# Editing a nanobody against a CARD domain protein

The target comes from a CARD domain-containing protein of *Oryzias melastigma*.

Target sequence: FSAQNLREIRPKFIENVSDPTLKKLLLKLRQCEVITSNEEEKVRAPELKSERARILFDTVKNKGEKASSILMKSLQEEDEFCFDNLMLGIDQ

Starting nanobody, numbered sequentially along the chain: QVQLVESGGGLVQPGGSLRLSCAASGFTSRIKWTSWVRQAPGEGFEWVSSISRGGFTFDGDSAKGRFTTSRDDAKNTLYLQMSNLQPEDTGVYYCATGRRFGDIDEYESWGQGTQVTVSS

In silico complex, binder last:
């Protein structure tokens, strides 16, 4: 999943992802060793859900396309509705 | 009730290129994901790539850097542009639709496949 694709969906991901889904994503990304325990702590630290979502998204984006694809697959598995809204476009 | 027809397969030398096509017809408005899947002789299915209805693409490990998936919405046609083909890319290439990308066992409609053979 390319950096350009990530830039396109970033605002929608940050706005629309739920806090329960963020927690599930963090668990999966730790299990897959995509993020470290230090990075997980940084994602969990902010009080605002939007800040947690932004830090998670940007952390994974900076790790490259394979990491980004793992995030997107995990989102599809944990919150298909949110994932579909990101991927299907407004004409669908 | 989606019908899928693949075409464009053939025999190529190592390093060669092919473009596969998948024409979709029927009730295509409900399609979320269209995917390329391949099967080498005597092996299981391997996910190659997927494209969402919104145009976002995901590539399997075998496709990265060599294969490009695209779609022509006016023609309801999916394409796989393959480059730098190697003997390991030999197999039957299928087009399939489904609710999720990458989950071959959940795909709902399949085409008949098109043969790709890479040999010297």
């Amino acid at each position: 999943f390319s950096a350009q694709n990530l830039r396109e969906i970033r605002p929608k991901f940050i706005e629309n992802v739920s806090d329960p889904t963020l927690k599930k994503l963090l668990l999966k990304l730790r299990q897959c060793e995509v993020i470290t325990s230090n990075e997980e702590e940084k994602v969990r630290a902010p009080e605002l859900k939007s800040e947690r979502a932004r830090i998670l998204f940007d952390t994974v984006k900076n790790k490259g396309e394979k990491a980004s694809s793992i995030l997107m697959k995990s989102l599809q598995e944990e919150d298909e509705f949110c994932f579909d809204n990101l991927m299907l476009g407004i004409d669908q | 009730q989606v019908q899928l027809v693949e075409s464009g397969g053939g025999l190529v030398q190592p390093g060669g290129s092919l473009r596969l096509s998948c024409a979709a017809s029927g009730f295509t408005s409900r399609i979320k994901w269209t995917s390329w899947v391949r099967q080498a002789p005597g092996e299981g299915f391997e996910w190659v790539s997927s494209i969402s209805r919104g145009g976002f693409t995901f590539d399997g490990d075998s496709a990265k850097g060599r294969f490009t998936t695209s779609r022509d919405d006016a023609k309801n046609t999916l394409y796989l542009q393959m480059s730098n083909l190697q003997p390991e890319d030999t197999g039957v290439y299928y087009c399939a639709t489904g609710r999720r990308f990458g989950d071959i066992d959940e795909y709902e409609s399949w085409g008949q496949g098109t043969q790709v053979t890479v040999s010297s």

Every structure and outcome here is a computed prediction, with nothing measured experimentally.

## Trial 1

Two binder edits fall in CDR2: glycine 55 to threonine and phenylalanine 58 to isoleucine. Gly55 has no steady contact, while Phe58 rests against target Phe1, Ser69, Met72 and Met87.

The variant ranks lower than the starting design, which remains the incumbent. Thr55 finds no partner and Ile58 keeps only Phe1, probably because it cannot span the patch as a ring does. Elsewhere, binder Lys64 pairs with target Glu65, and binder Lys32 leaves target Leu88.

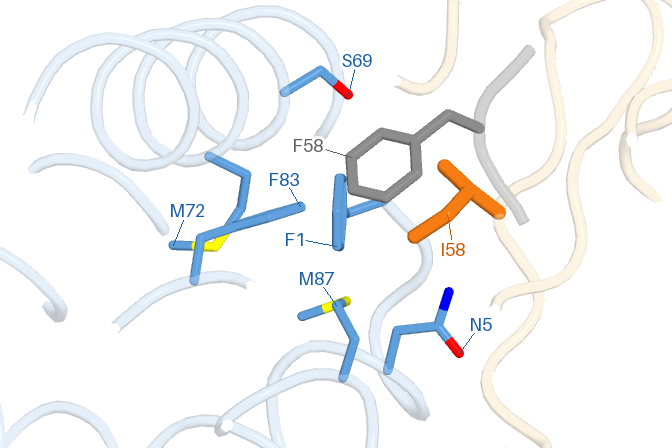
Phenylalanine 58 to isoleucine near target Phe1, Ser69, Met72 and Met87, with the old side chain gray, the new orange and target residues blue. In every panel, a dashed line is a polar contact in that particular model; the description keeps to bonds found in a majority of the models.

## Trial 2

The edits are phenylalanine 56 to asparagine and, in CDR3, arginine 99 to aspartate. Phe56 touches target Phe1, Asn5, Glu8, Ile9 and Met87; Arg99 forms a salt bridge with target Glu80.

The modelled interface deteriorates sharply, leaving no reliable placement. Losing the ring and turning an acid toward Glu80 could each contribute.

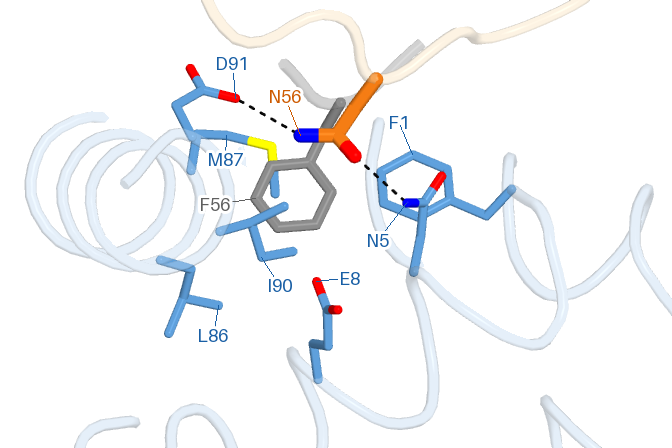
Phenylalanine 56 to asparagine near target Phe1, Asn5, Glu8 and Met87.

## Trial 3

This trial takes glycine 54 to alanine and phenylalanine 56 to tyrosine. Gly54 makes a backbone hydrogen bond with target Met87, and Phe56 lies beside target Glu8.

The pair ranks higher and becomes the incumbent. Ala54 trades the backbone bond for contact with target Leu88. Tyr56 preserves the ring's packing and hydrogen-bonds to Glu8. Either the methyl or the hydroxyl could explain the gain.

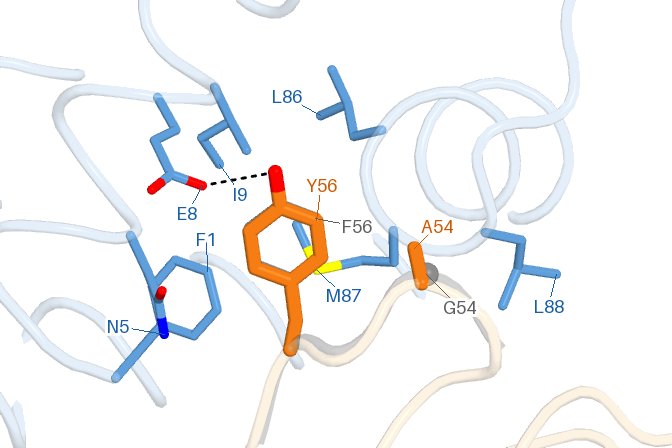
Phenylalanine 56 to tyrosine and glycine 54 to alanine near target Glu8, Met87 and Leu88.

## Trial 4

The edits are lysine 32 to aspartate in CDR1, alanine 54 to glycine, and aspartate 103 to glutamate in CDR3. Lys32 bridges to target Glu80 and Asp84 and, like Ala54, touches Leu88. Asp103 pairs with target Lys73.

The result ranks far lower. Asp32 keeps Leu88 but loses the bridges, and Gly54 only grazes the target. Glu103 retains Lys73 but approaches target Glu77, a possible repulsion. No edit can be blamed alone.

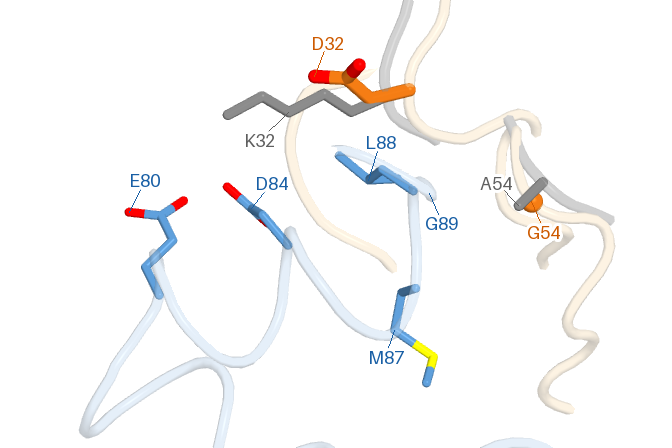
Lysine 32 to aspartate and alanine 54 to glycine near target Glu80, Asp84 and Leu88.

## Trial 5

Next come tyrosine 56 to arginine and phenylalanine 58 to alanine. Both rings lean on target Phe1 and Met87.

The variant falls far below the incumbent and cannot be placed dependably. Arginine might pair with Glu8, but that presumably cannot replace so much aromatic surface.

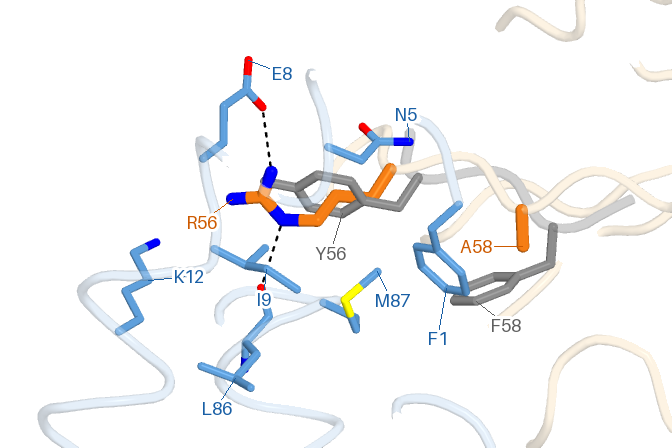
Tyrosine 56 to arginine and phenylalanine 58 to alanine near target Phe1, Glu8 and Met87.

## Trial 6

This trial combines lysine 32 to aspartate, alanine 54 to methionine and threonine 57 to valine. Lys32 holds target Glu80, Asp84 and Leu88; Ala54 meets Leu88; Thr57 brushes Phe1 and Asn5.

The modelled interface improves, and all three edits carry forward. Met54 lies against Leu88, Val57 skims Phe1, and Asp32 has no steady partner. Binder Ile31 now reaches target Asp84 and Leu88, and framework Asp61 pairs with target Lys66, though some CDR2 contacts with target Met87 and Ile9 disappear. Better coverage of Leu88 may help, and Lys32's bridges appear dispensable.

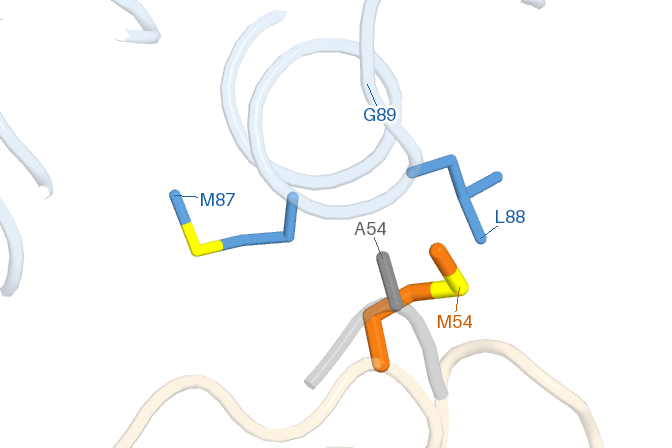
Alanine 54 to methionine near target Met87, Leu88 and Gly89.

## Trial 7

In CDR3, the edits are arginine 100 to tyrosine and aspartate 103 to glutamate. Arg100 lies along target Gln76 and bridges to Glu80, while Asp103 pairs with Lys73.

The ranking drops steeply, with no trustworthy complex. Tyrosine cannot supply arginine's charge, though the longer acid may also matter.

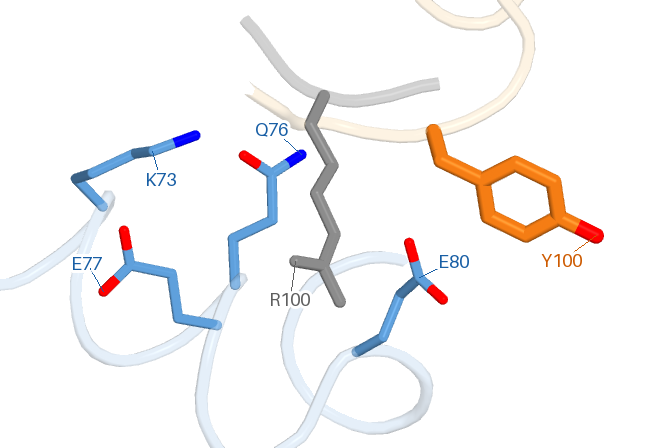
Arginine 100 to tyrosine, laid onto the incumbent's pose, near target Gln76, Glu77 and Glu80.

## Trial 8

Isoleucine 31 to arginine joins arginine 100 to tyrosine and aspartate 103 to glutamate. Ile31 touches target Asp84 and Leu88; the CDR3 residues pair with Glu80 and Lys73.

This too ranks far lower, its placement uncertain. The added arginine does not rescue the CDR3 edits, so its own effect stays unclear.

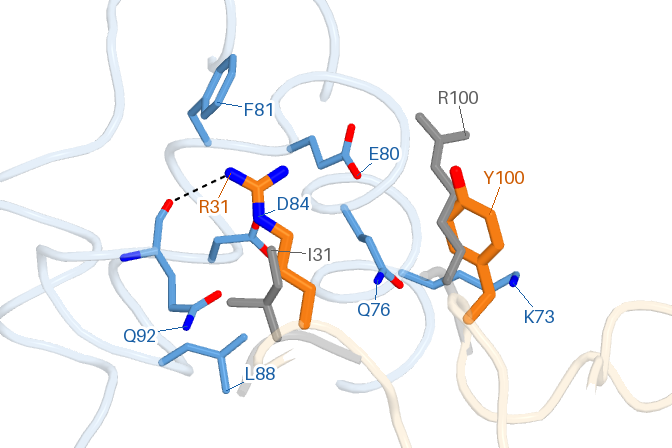
Isoleucine 31 to arginine and arginine 100 to tyrosine near target Glu80, Asp84 and Leu88.

## Trial 9

Here isoleucine 31 to arginine accompanies arginine 53 to serine. Ile31 meets target Asp84 and Leu88, whereas Arg53 has no steady contact in the incumbent.

The variant ranks higher and takes over as incumbent. Arg31 lies against Leu88, probably through its hydrocarbon stem, and Ser53 just reaches it. These contacts do not clearly explain the gain.

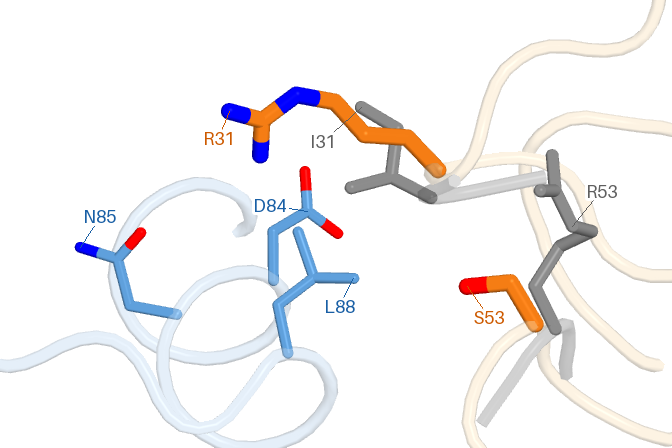
Isoleucine 31 to arginine and arginine 53 to serine near target Asp84, Asn85 and Leu88.

## Trial 10

The edits are tyrosine 56 to phenylalanine, phenylalanine 58 to histidine and arginine 99 to leucine. Tyr56 bonds to target Glu8, and Phe58 covers Phe1, Ser69 and Met72. Arg99 now bridges to Glu80 and Asp84, with a backbone hydrogen bond to Gln76.

The modelled interface deteriorates greatly, and no convincing arrangement emerges. Phe56 was tolerated at the start, so suspicion falls mainly on the more polar ring at 58 and the lost charge.

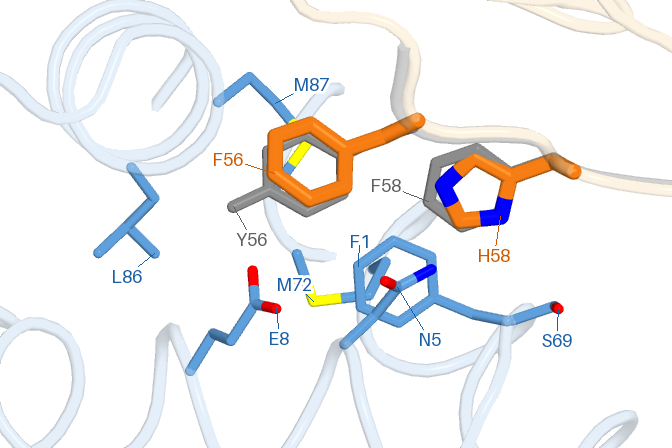
Tyrosine 56 to phenylalanine and phenylalanine 58 to histidine, laid onto the incumbent's pose, near target Phe1, Glu8 and Met72.

## Trial 11

This trial takes tyrosine 56 to glycine, arginine 100 to glycine and phenylalanine 101 to leucine. Tyr56 contacts target Phe1, Asn5, Glu8 and Met87; Arg100 meets Gln76 and Glu80. Phe101 nestles among Lys73, Gln76 and Phe83, with a backbone hydrogen bond to Lys73.

The design ranks far lower and has no credible placement. Trimming both loops probably removes too much contact, and the glycines may loosen them.

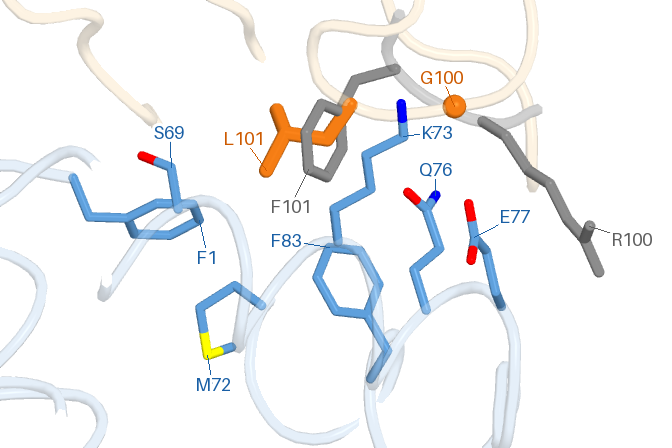
Phenylalanine 101 to leucine and arginine 100 to glycine near target Lys73, Gln76 and Phe83.

## Trial 12

The edits are serine 53 to alanine and methionine 54 to glycine. Ser53 grazes target Leu88, and Met54 rests against it.

The ranking falls a long way. Gly54 regains its backbone bond with target Met87, binder Ser52 also bonds there, Ala53 brushes it, and Tyr56 adds target Ile9 and Gly89. However, positions 31 and 54 lose Leu88, and the Asp61 bridge to target Lys66 breaks. Those losses seem to outweigh the new contacts.

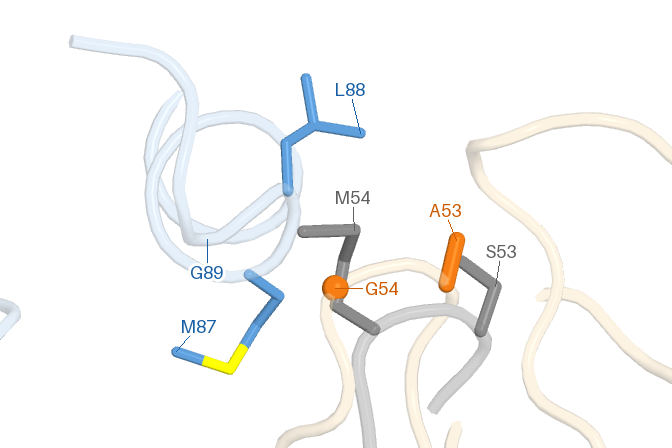
Methionine 54 to glycine and serine 53 to alanine near target Met87, Leu88 and Gly89.

## Trial 13

This trial pairs arginine 30 to phenylalanine with phenylalanine 58 to tryptophan. Arg30, in CDR1, touches target Leu88; Phe58 meets Phe1, Ser69 and Met72.

The variant ranks far lower, without a dependable binding geometry. Tryptophan may be too bulky here, but the CDR1 edit could equally be responsible.

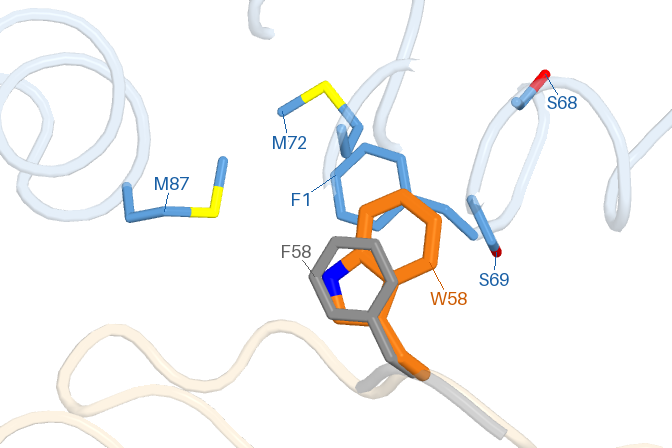
Phenylalanine 58 to tryptophan, laid onto the incumbent's pose, near target Phe1, Ser69 and Met72.

## Trial 14

The edits are tyrosine 56 to tryptophan and phenylalanine 58 to proline. The existing rings share target Phe1, with Tyr56 bonding to Glu8 and Phe58 reaching Ser69 and Met72.

The modelled interface deteriorates markedly. Trp56 packs broadly and hydrogen-bonds to the backbone of target Met87, but the Glu8 bond goes and Pro58 retains only Phe1. As with isoleucine, uncovering Ser69 and Met72 is a likely cost.

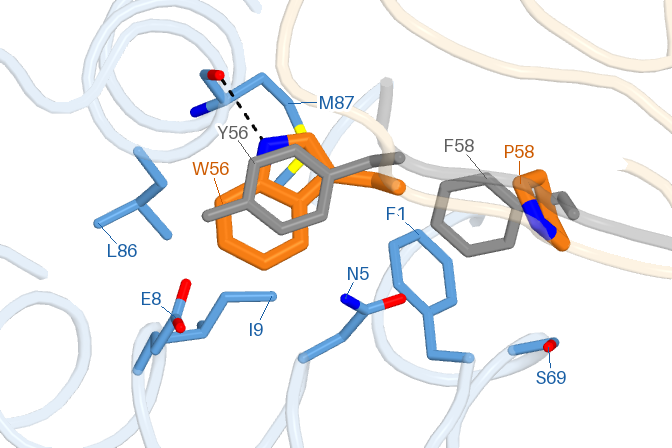
Tyrosine 56 to tryptophan and phenylalanine 58 to proline near target Phe1, Glu8, Ser69 and Met87.

## Trial 15

Phenylalanine 58 to leucine comes with aspartate 103 to serine. Phe58 covers the patch around target Met72, and Asp103 pairs with Lys73.

This ranks far below the incumbent, with no reliable complex. Leucine lacks the flat ring and serine lacks the charge; either could matter.

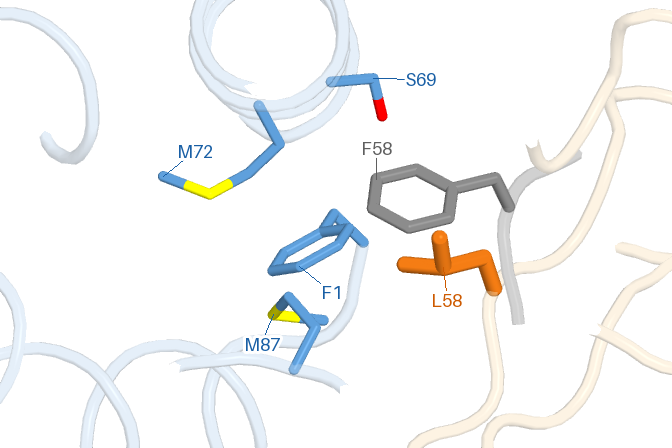
Phenylalanine 58 to leucine near target Phe1, Ser69, Met72 and Met87.

## Trial 16

The edits are valine 57 to tyrosine and arginine 99 to tyrosine. Val57 skims target Phe1 and Asn5, while Arg99 bridges to Glu80 and Asp84.

The ranking is much lower. Tyr57 remains peripheral, and binder Arg31 loses target Leu88. Tyr99 hydrogen-bonds to both acids, but neutral bonds probably substitute poorly for salt bridges.

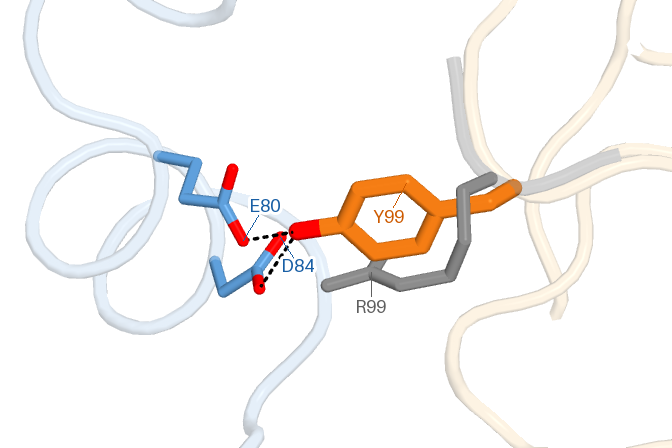
Arginine 99 to tyrosine near target Glu80 and Asp84.

## What the target wants from a binder

The best design comes from trial 9, ranking far above the start with a confidently predicted interface. It carries Arg31, Asp32, Ser53, Met54, Tyr56 and Val57.

Final sequence: QVQLVESGGGLVQPGGSLRLSCAASGFTSRRDWTSWVRQAPGEGFEWVSSISSMGYVFDGDSAKGRFTTSRDDAKNTLYLQMSNLQPEDTGVYYCATGRRFGDIDEYESWGQGTQVTVSS

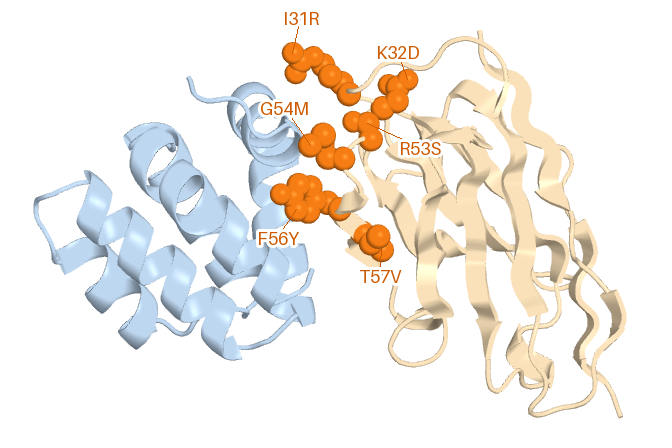
The final complex, with the target pale blue, the binder pale orange and side chains that differ from the start as orange spheres.

Because edits always came in groups, individual preferences remain inferences. The predictions favor aromatic rings over the target's nonpolar patches: binder Tyr56 against Phe1 and Met87 with a hydrogen bond to Glu8, Phe58 against Phe1, Ser69 and Met72, and Phe101 and the unedited Trp33 against Phe83. They also favor long side chains around target Leu88, supplied by Arg30, Arg31 and Met54.

Matching charges complete the modelled interface. Binder Arg99 and Arg100 face the acidic patch of Glu80 and Asp84, while Asp103 and Asp61 meet target Lys73 and Lys66.

The predictions argue against replacing Phe58, removing either CDR3 arginine, altering Asp103, dropping the ring at 56 or returning 54 to glycine. Every variant containing one of those edits ranks lower than its incumbent.